# Design review: a nanobody against the Pam3 plug gp18 domain-containing protein

The starting design is a 118-residue nanobody with no reliably predicted position on its target, the cyanophage baseplate Pam3 plug gp18 domain-containing protein from Pasteurellaceae.

Target sequence: MFTIQLANKNDFITEVNFDDEVFFLHFSWNDTLSFWTLAIENAYNDELASNIVLLPNRPLIEPIRREALPLGELIIVREDNQQIIGRDDFVSGQATLIYIEVDDELPFFA

Starting binder: EVQLVESGGGLVQPGGSLTLSCAASGFTFNNYDAAWYRQAPGKKRELVAGILYNGRLLYMDSVKGRFTISRDNAKNSVYLQMNSLRAEDTAVYYCAASYAGNSAEIYWGQGTLVTVSS

All structures and outcomes here are computed, and none comes from an assay. Residues are numbered sequentially along each chain, not by an antibody scheme. Every change is made in the binder, starting from the best design so far, called the parent.

## Trial 1: Gly50Leu

Gly50 in CDR2, whose contacts are unknown, becomes leucine. Predicted binding is reduced. The variant cannot be placed reliably either, so the cause remains open.

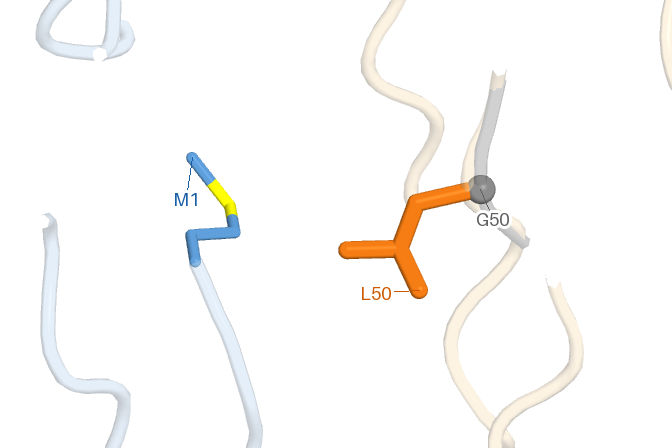
Gly50Leu is shown with target Met1, with the old residue gray, the new one orange and the target blue. The close-ups each come from a single predicted structure, whose polar contacts are dashed; the text follows the consensus of the predictions, so the two can differ.

## Trial 2: Asp33Thr, Leu52Phe and Ser103Arg

One residue changes in each CDR, none with established contacts: Asp33 to threonine, Leu52 to phenylalanine and Ser103 to arginine. Together they reduce predicted binding. The pose stays uncertain, and no single change can be blamed.

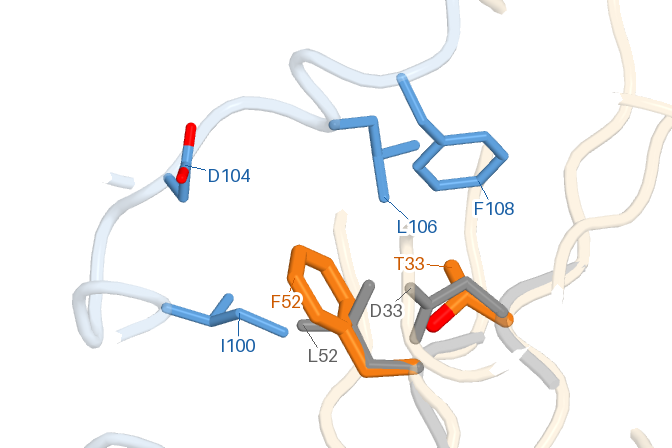
Leu52Phe and Asp33Thr appear with target Ile100, Asp104, Leu106 and Phe108.

## Trial 3: Leu57Lys

Lysine replaces Leu57 in CDR2, which has no known partner. Predicted binding is reduced, with no dependable structure to explain why.

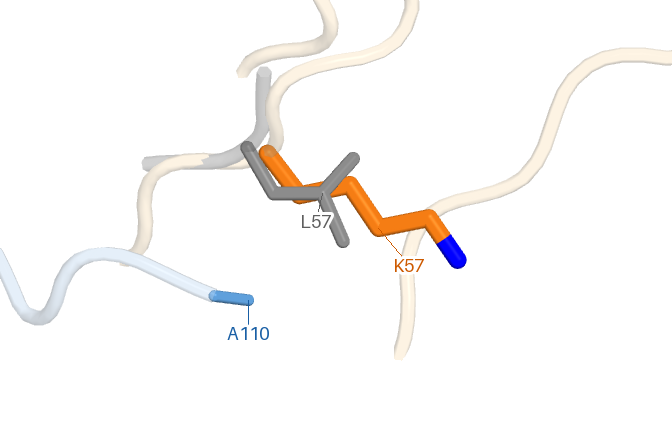
Leu57Lys is shown with target Ala110.

## Trial 4: Ile106Arg

Ile106 in CDR3, also without assignable contacts, becomes arginine. Predicted binding is improved, and this variant becomes the parent. The complex now has a credible pose, in which Arg106 lies against target Glu101 and forms salt bridges with it and Asp104. A positive charge probably helps locate the binder on the target's acidic C-terminal stretch.

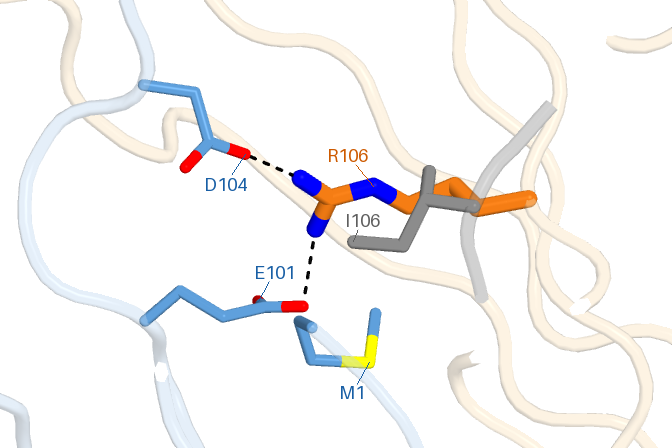
Ile106Arg is shown with target Met1, Glu101 and Asp104.

## Trial 5: Asp33Gly, Leu52Trp and Ser103Asn

Glycine replaces Asp33, which touches target Met1 and hydrogen-bonds to Thr3. Tryptophan replaces Leu52, which rests against target Met1, Thr3, Thr96 and Ile98. Asparagine replaces Ser103, which bonds to the backbone of target Asn17.

Predicted binding is greatly reduced, and the pose becomes uncertain again. Lost hydrogen bonds and crowding by tryptophan are both plausible causes.

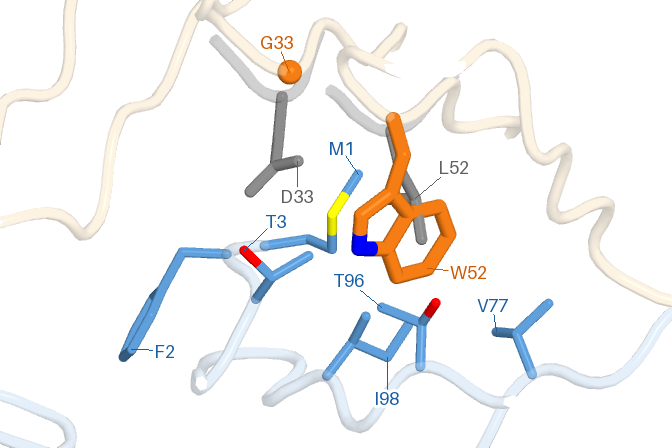
Leu52Trp and Asp33Gly appear with target Met1, Phe2, Thr3, Val77, Thr96 and Ile98.

## Trial 6: Ala104Gly

Ala104 in CDR3, which makes no consistent target contact, loses its methyl group. Predicted binding is greatly improved, and the change is carried forward.

Gly104 only grazes target Phe2, Asn17 and Glu101. Elsewhere, binder Tyr53 gains a hydrogen bond to target Gln5, and binder Leu58 and Met60 reach target Phe108 and Pro107 respectively, although some packing on target Met1 and Thr3 is lost. Glycine's small size and backbone freedom may let the whole binder settle better.

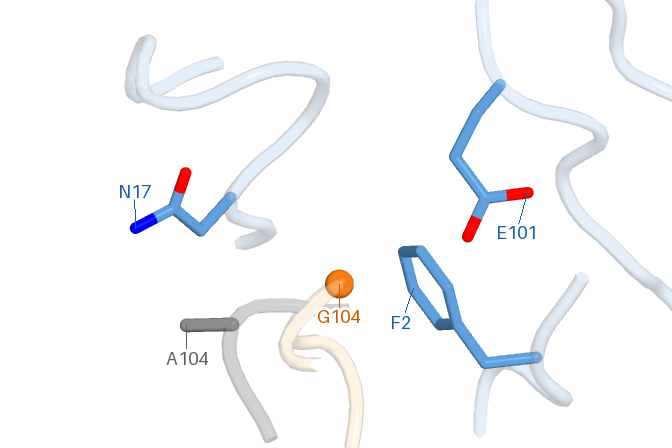
Ala104Gly is shown with target Phe2, Asn17 and Glu101.

## Trial 7: Asp33Phe

Phenylalanine replaces Asp33 in CDR1, which contacts target Phe2 and hydrogen-bonds to both the backbone and side chain of Thr3. This sharply reduces predicted binding and leaves no trustworthy pose. The ring cannot make those bonds and is probably too large for the site.

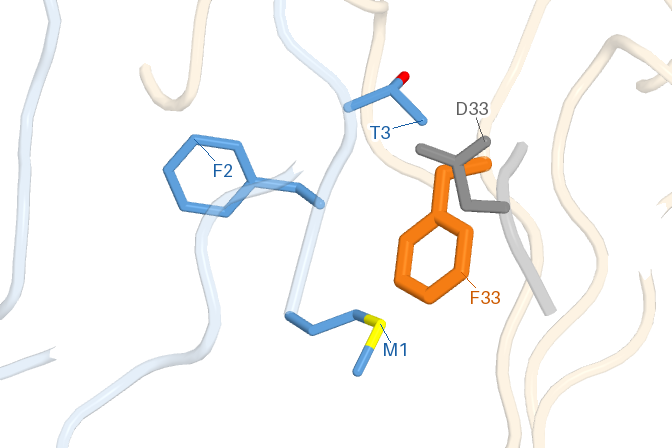
Asp33Phe appears with target Met1, Phe2 and Thr3.

## Trial 8: Ser98Asp

Ser98 in CDR3, lightly touching target Met1 and Phe2, becomes aspartate. Predicted binding is reduced. Asp98 packs against both and bonds to the Met1 backbone, but it sits near target Glu101, which loses its packing with binder Arg106. Repulsion between the two acids likely outweighs the added contacts.

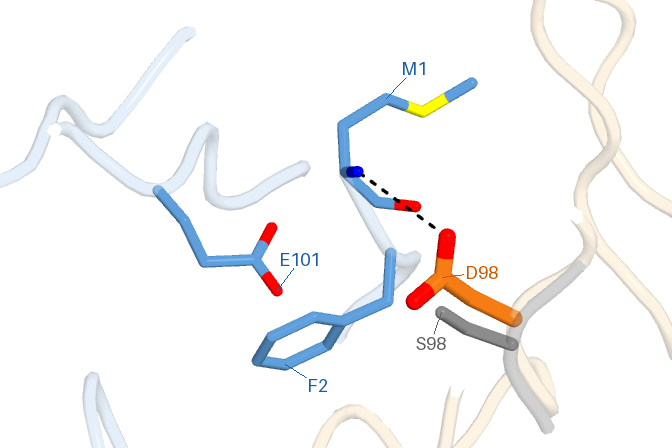
Ser98Asp is shown with target Met1, Phe2 and Glu101.

## Trial 9: Ser103Pro

Proline replaces Ser103, which brushes target Phe2 and Asn17. The result is a large reduction in predicted binding. Pro103 contacts both more fully, but the binder's framework contacts shift, with Tyr37 and Arg45 losing interactions with target Asp104. Proline may constrain CDR3 in a way that seats the binder less well.

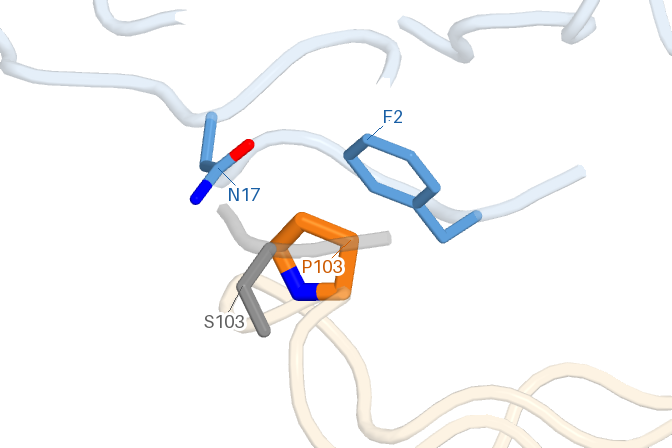
Ser103Pro appears with target Phe2 and Asn17.

## Trial 10: Leu52Pro, Arg56Leu and Gly104Asp

Leu52, against target Met1, Thr96 and Ile98, becomes proline. Arg56, which forms a salt bridge with target Glu79 and bonds to the Gly93 backbone, becomes leucine. Gly104, skimming target Phe2, Asn17 and Glu101, becomes aspartate.

Predicted binding is greatly reduced. Pro52 touches only target Met1 and Thr3, Leu56 lies along target Val77 to Glu79 and Ala95 without polar bonds, and binder Asp104 meets target Phe2. Lost strand packing, charge pairing and loop freedom could each contribute.

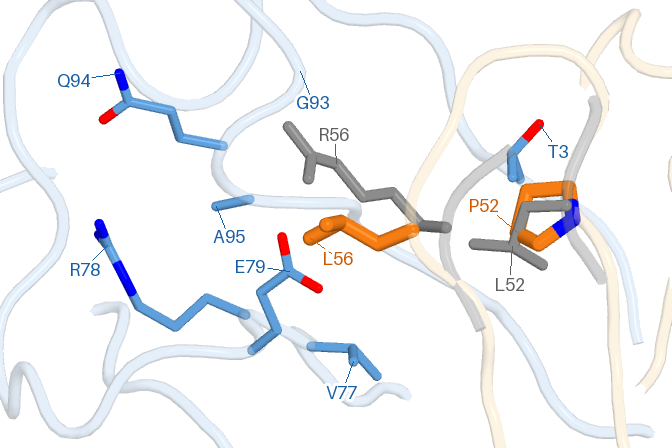
Arg56Leu and Leu52Pro appear with target Thr3, Val77 to Glu79 and Gly93 to Ala95.

## Trial 11: Ala100Asn

Ala100 in CDR3, whose backbone hydrogen-bonds to target Gln5, becomes asparagine. Predicted binding is reduced. Asn100 hardly reaches Gln5, and binder Tyr53 loses hold of it too, suggesting that the larger side chain disturbs this polar cluster.

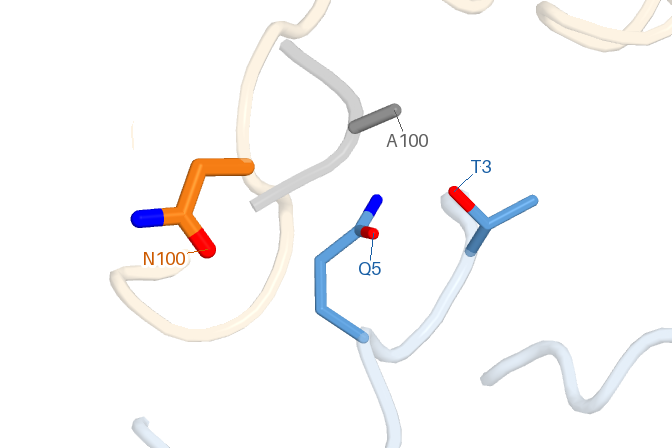
Ala100Asn is shown with target Thr3 and Gln5.

## Trial 12: Asn102Tyr

Tyrosine replaces Asn102 in CDR3, which nestles against target Ile4 and Val16 and hydrogen-bonds to Thr14 and the backbones of Gln5, Glu15 and Asn17. The change reduces predicted binding. Tyr102 makes only glancing contact with target Phe2 and Thr3, probably because the ring cannot fit where the small amide does.

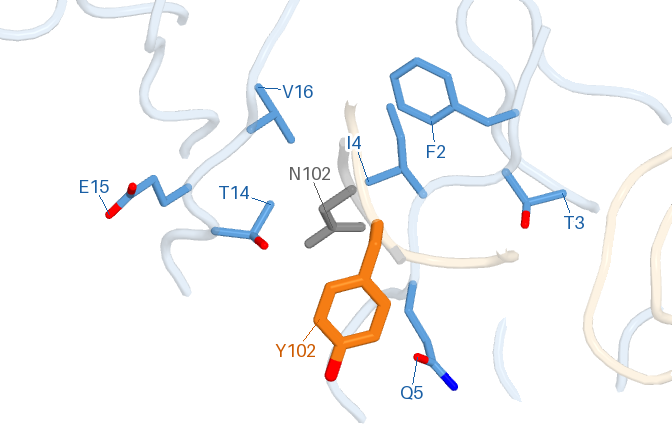
Asn102Tyr appears with target Phe2 to Gln5 and Thr14 to Val16.

## Trial 13: Ala100Val, Asn102Asp and Arg106Tyr

Valine replaces Ala100, bonded to target Gln5, and aspartate replaces Asn102 in its hydrogen-bond network. Tyrosine replaces Arg106, the partner of target Glu101 and Asp104.

Predicted binding is reduced. Val100 meets target Thr3, and Asp102 merely brushes target Phe2. Tyr106 hydrogen-bonds to target Met1 and Glu101 but cannot form salt bridges. The new contacts apparently fail to repay the combined polar losses.

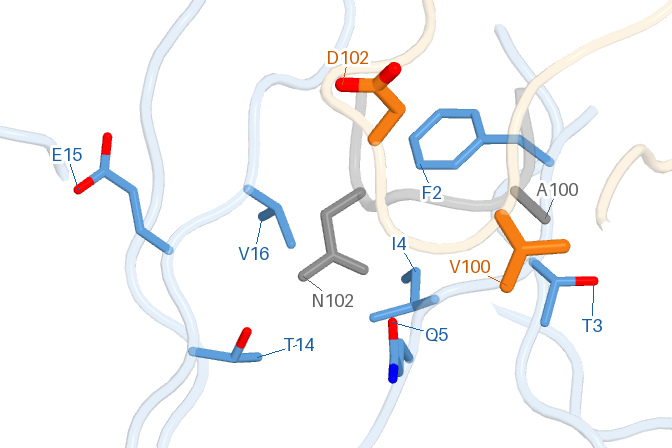
Asn102Asp and Ala100Val appear with target Phe2 to Gln5 and Thr14 to Val16.

## Trial 14: Arg56His

Arg56 in CDR2, paired with target Glu79 and the Gly93 backbone, becomes histidine. Predicted binding is essentially unchanged, and the parent stays. His56 hydrogen-bonds to both partners and also touches target Val77, so the salt bridge seems replaceable when polar bonding remains.

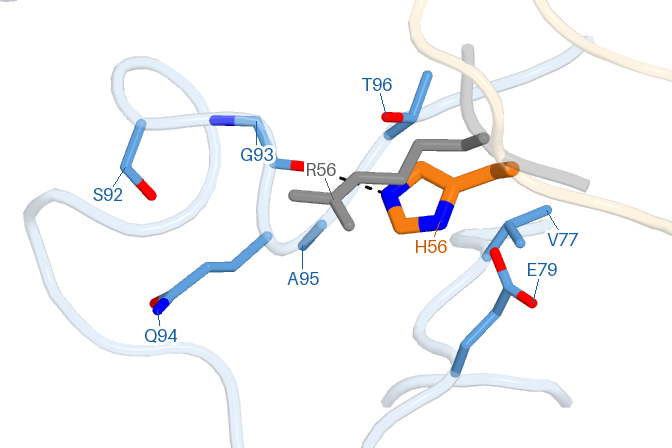
Arg56His is shown with target Val77, Glu79 and Ser92 to Thr96.

## Trial 15: Ala100Val, Ser103Pro and Arg106Asp

Ala100, bonded to target Gln5, becomes valine, and Ser103, beside target Phe2 and Asn17, becomes proline. Arg106, bridging target Glu101 and Asp104, becomes aspartate.

The combination reduces predicted binding. Val100 rests on target Thr3 and Gln5, and Pro103 on target Phe2 and Asn17. Asp106 finds no lasting contact, as expected of an acid facing acids. The contacts do not explain why the loss is milder than with Ser103Pro alone.

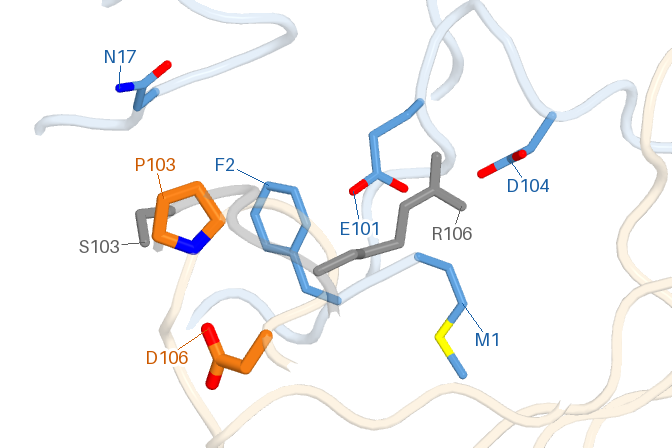
Arg106Asp and Ser103Pro appear with target Met1, Phe2, Asn17, Glu101 and Asp104.

## Trial 16: Leu58Met

Methionine replaces Leu58 in CDR2, which lies against target Met1 and Phe108. Predicted binding is strongly reduced. Met58 reaches target Met1, Ile98, Pro107 and Phe109, but binder Leu57 loses its backbone bond to target Glu79, and binder Asp33 and Met60 lose packing. The longer side chain may gain its contacts by displacing others.

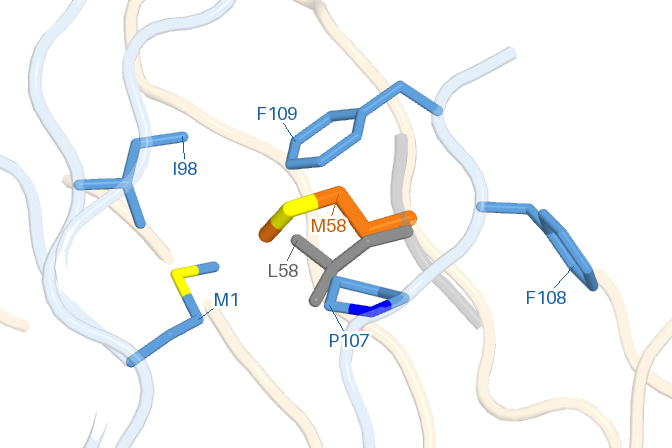
Leu58Met is shown with target Met1, Ile98 and Pro107 to Phe109.

## Trial 17: Asn102His

Asn102, bonded to target Gln5, Thr14, Glu15 and Asn17, becomes histidine. Predicted binding is reduced. His102 keeps contact with target Thr14, Val16 and Asn17 but loses the bonds to the Gln5 and Glu15 backbones, which seem to need asparagine's amide.

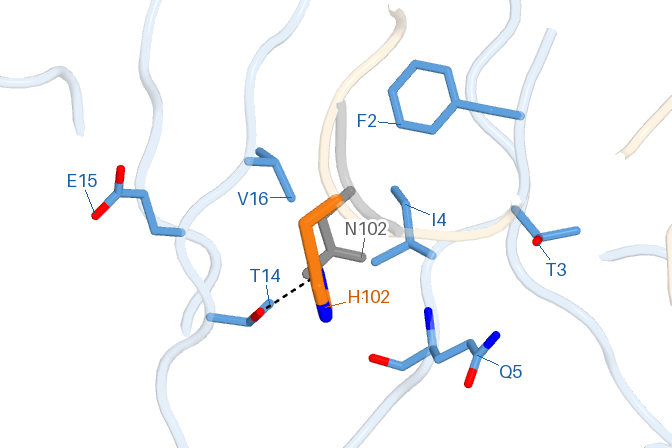
Asn102His appears with target Phe2 to Gln5 and Thr14 to Val16.

## Trial 18: Ala100Glu

Glutamate replaces Ala100, whose backbone bonds to target Gln5. This reduces predicted binding. Glu100 has no stable partner, and binder Tyr53 also loses its bond to Gln5. Neutral asparagine behaves similarly, so size is a likelier cause than charge alone.

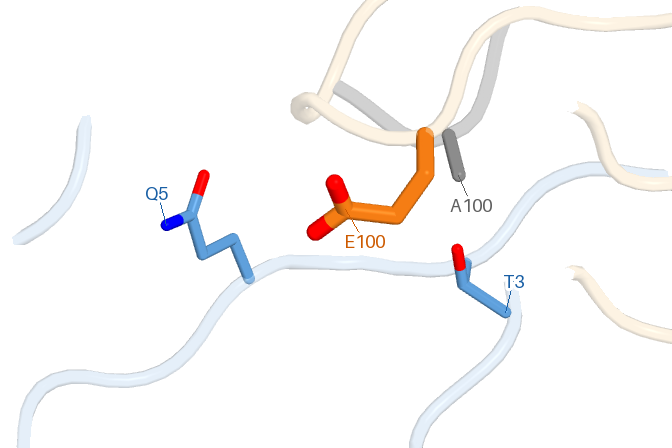
Ala100Glu is shown with target Thr3 and Gln5.

## Trial 19: Arg56Lys, Leu57Lys and Leu58Val

Lysines replace Arg56, which engages target Glu79 and Gly93, and Leu57, whose backbone bonds to Glu79. Valine replaces Leu58, which touches target Met1 and Phe108.

Predicted binding is improved, and all three changes are kept. Lys56 lacks the salt bridge but retains the Gly93 bond and stretches across target Val77, Glu79 and Gln94 to Thr96. Lys57 preserves the backbone bond, while binder Val58 and Leu52 both reach target Val77. Better packing here may outweigh the lost links from binder Tyr53 to target Gln5 and from binder Arg45 to target Asp104. No single change earns the credit, and Leu57Lys alone reduces predicted binding in the starting design.

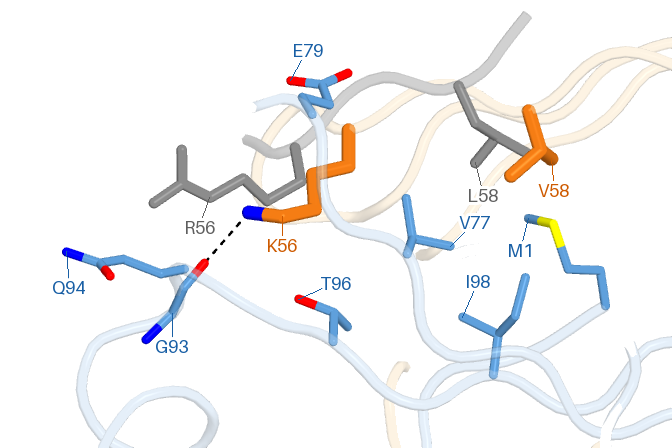
Arg56Lys and Leu58Val appear with target Met1, Val77, Glu79, Gly93, Gln94, Thr96 and Ile98.

## The best design

The trial 19 variant is the best overall, carrying Arg56Lys, Leu57Lys, Leu58Val, Ala104Gly and Ile106Arg. Its predicted binding is greatly improved over the start, and its interface is modelled with confidence.

Final binder: EVQLVESGGGLVQPGGSLTLSCAASGFTFNNYDAAWYRQAPGKKRELVAGILYNGKKVYMDSVKGRFTISRDNAKNSVYLQMNSLRAEDTAVYYCAASYAGNSGERYWGQGTLVTVSS

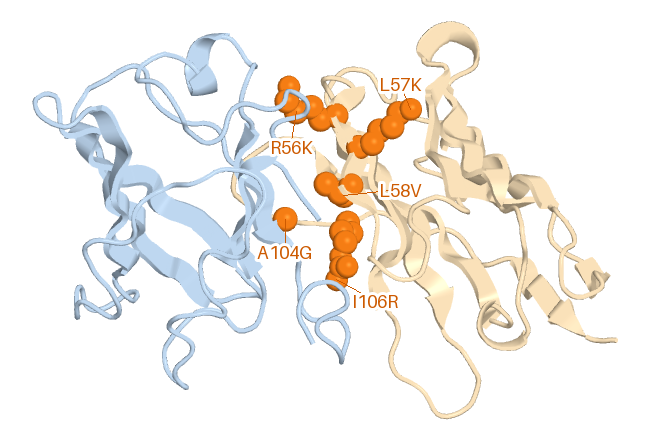
The whole final complex shows the target in pale blue, the binder in pale orange and the side chains that differ from the start as orange spheres.

## What this target wants from a binder

Along the target's N-terminal segment, the predictions favor small residues that make well-placed hydrogen bonds. Binder Asp33 and the Gly101 backbone hold target Thr3, the binder's Ala100 backbone holds target Gln5, and binder Asn102 ties together the target backbone at Gln5, Glu15 and Asn17. Glycine is favored at binder position 104, probably for loop fit.

The target's acidic tail favors a positive charge at binder position 106, where arginine pairs with target Glu101 and Asp103 in the final model. The surface around target Val77, Thr96 and Ile98 suits branched aliphatic residues, such as binder Leu52 and Val58. Beside them, binder position 56 appears to need a donor for the target's Gly93 backbone, which lysine, arginine and histidine each supply.

On the binder, the predictions argue against added bulk at positions 33, 100 and 102, acids at 98 and probably 106, proline at 103 and methionine at 58. Extra local contacts are a poor guide, since several changes that add them disturb interactions elsewhere and reduce predicted binding.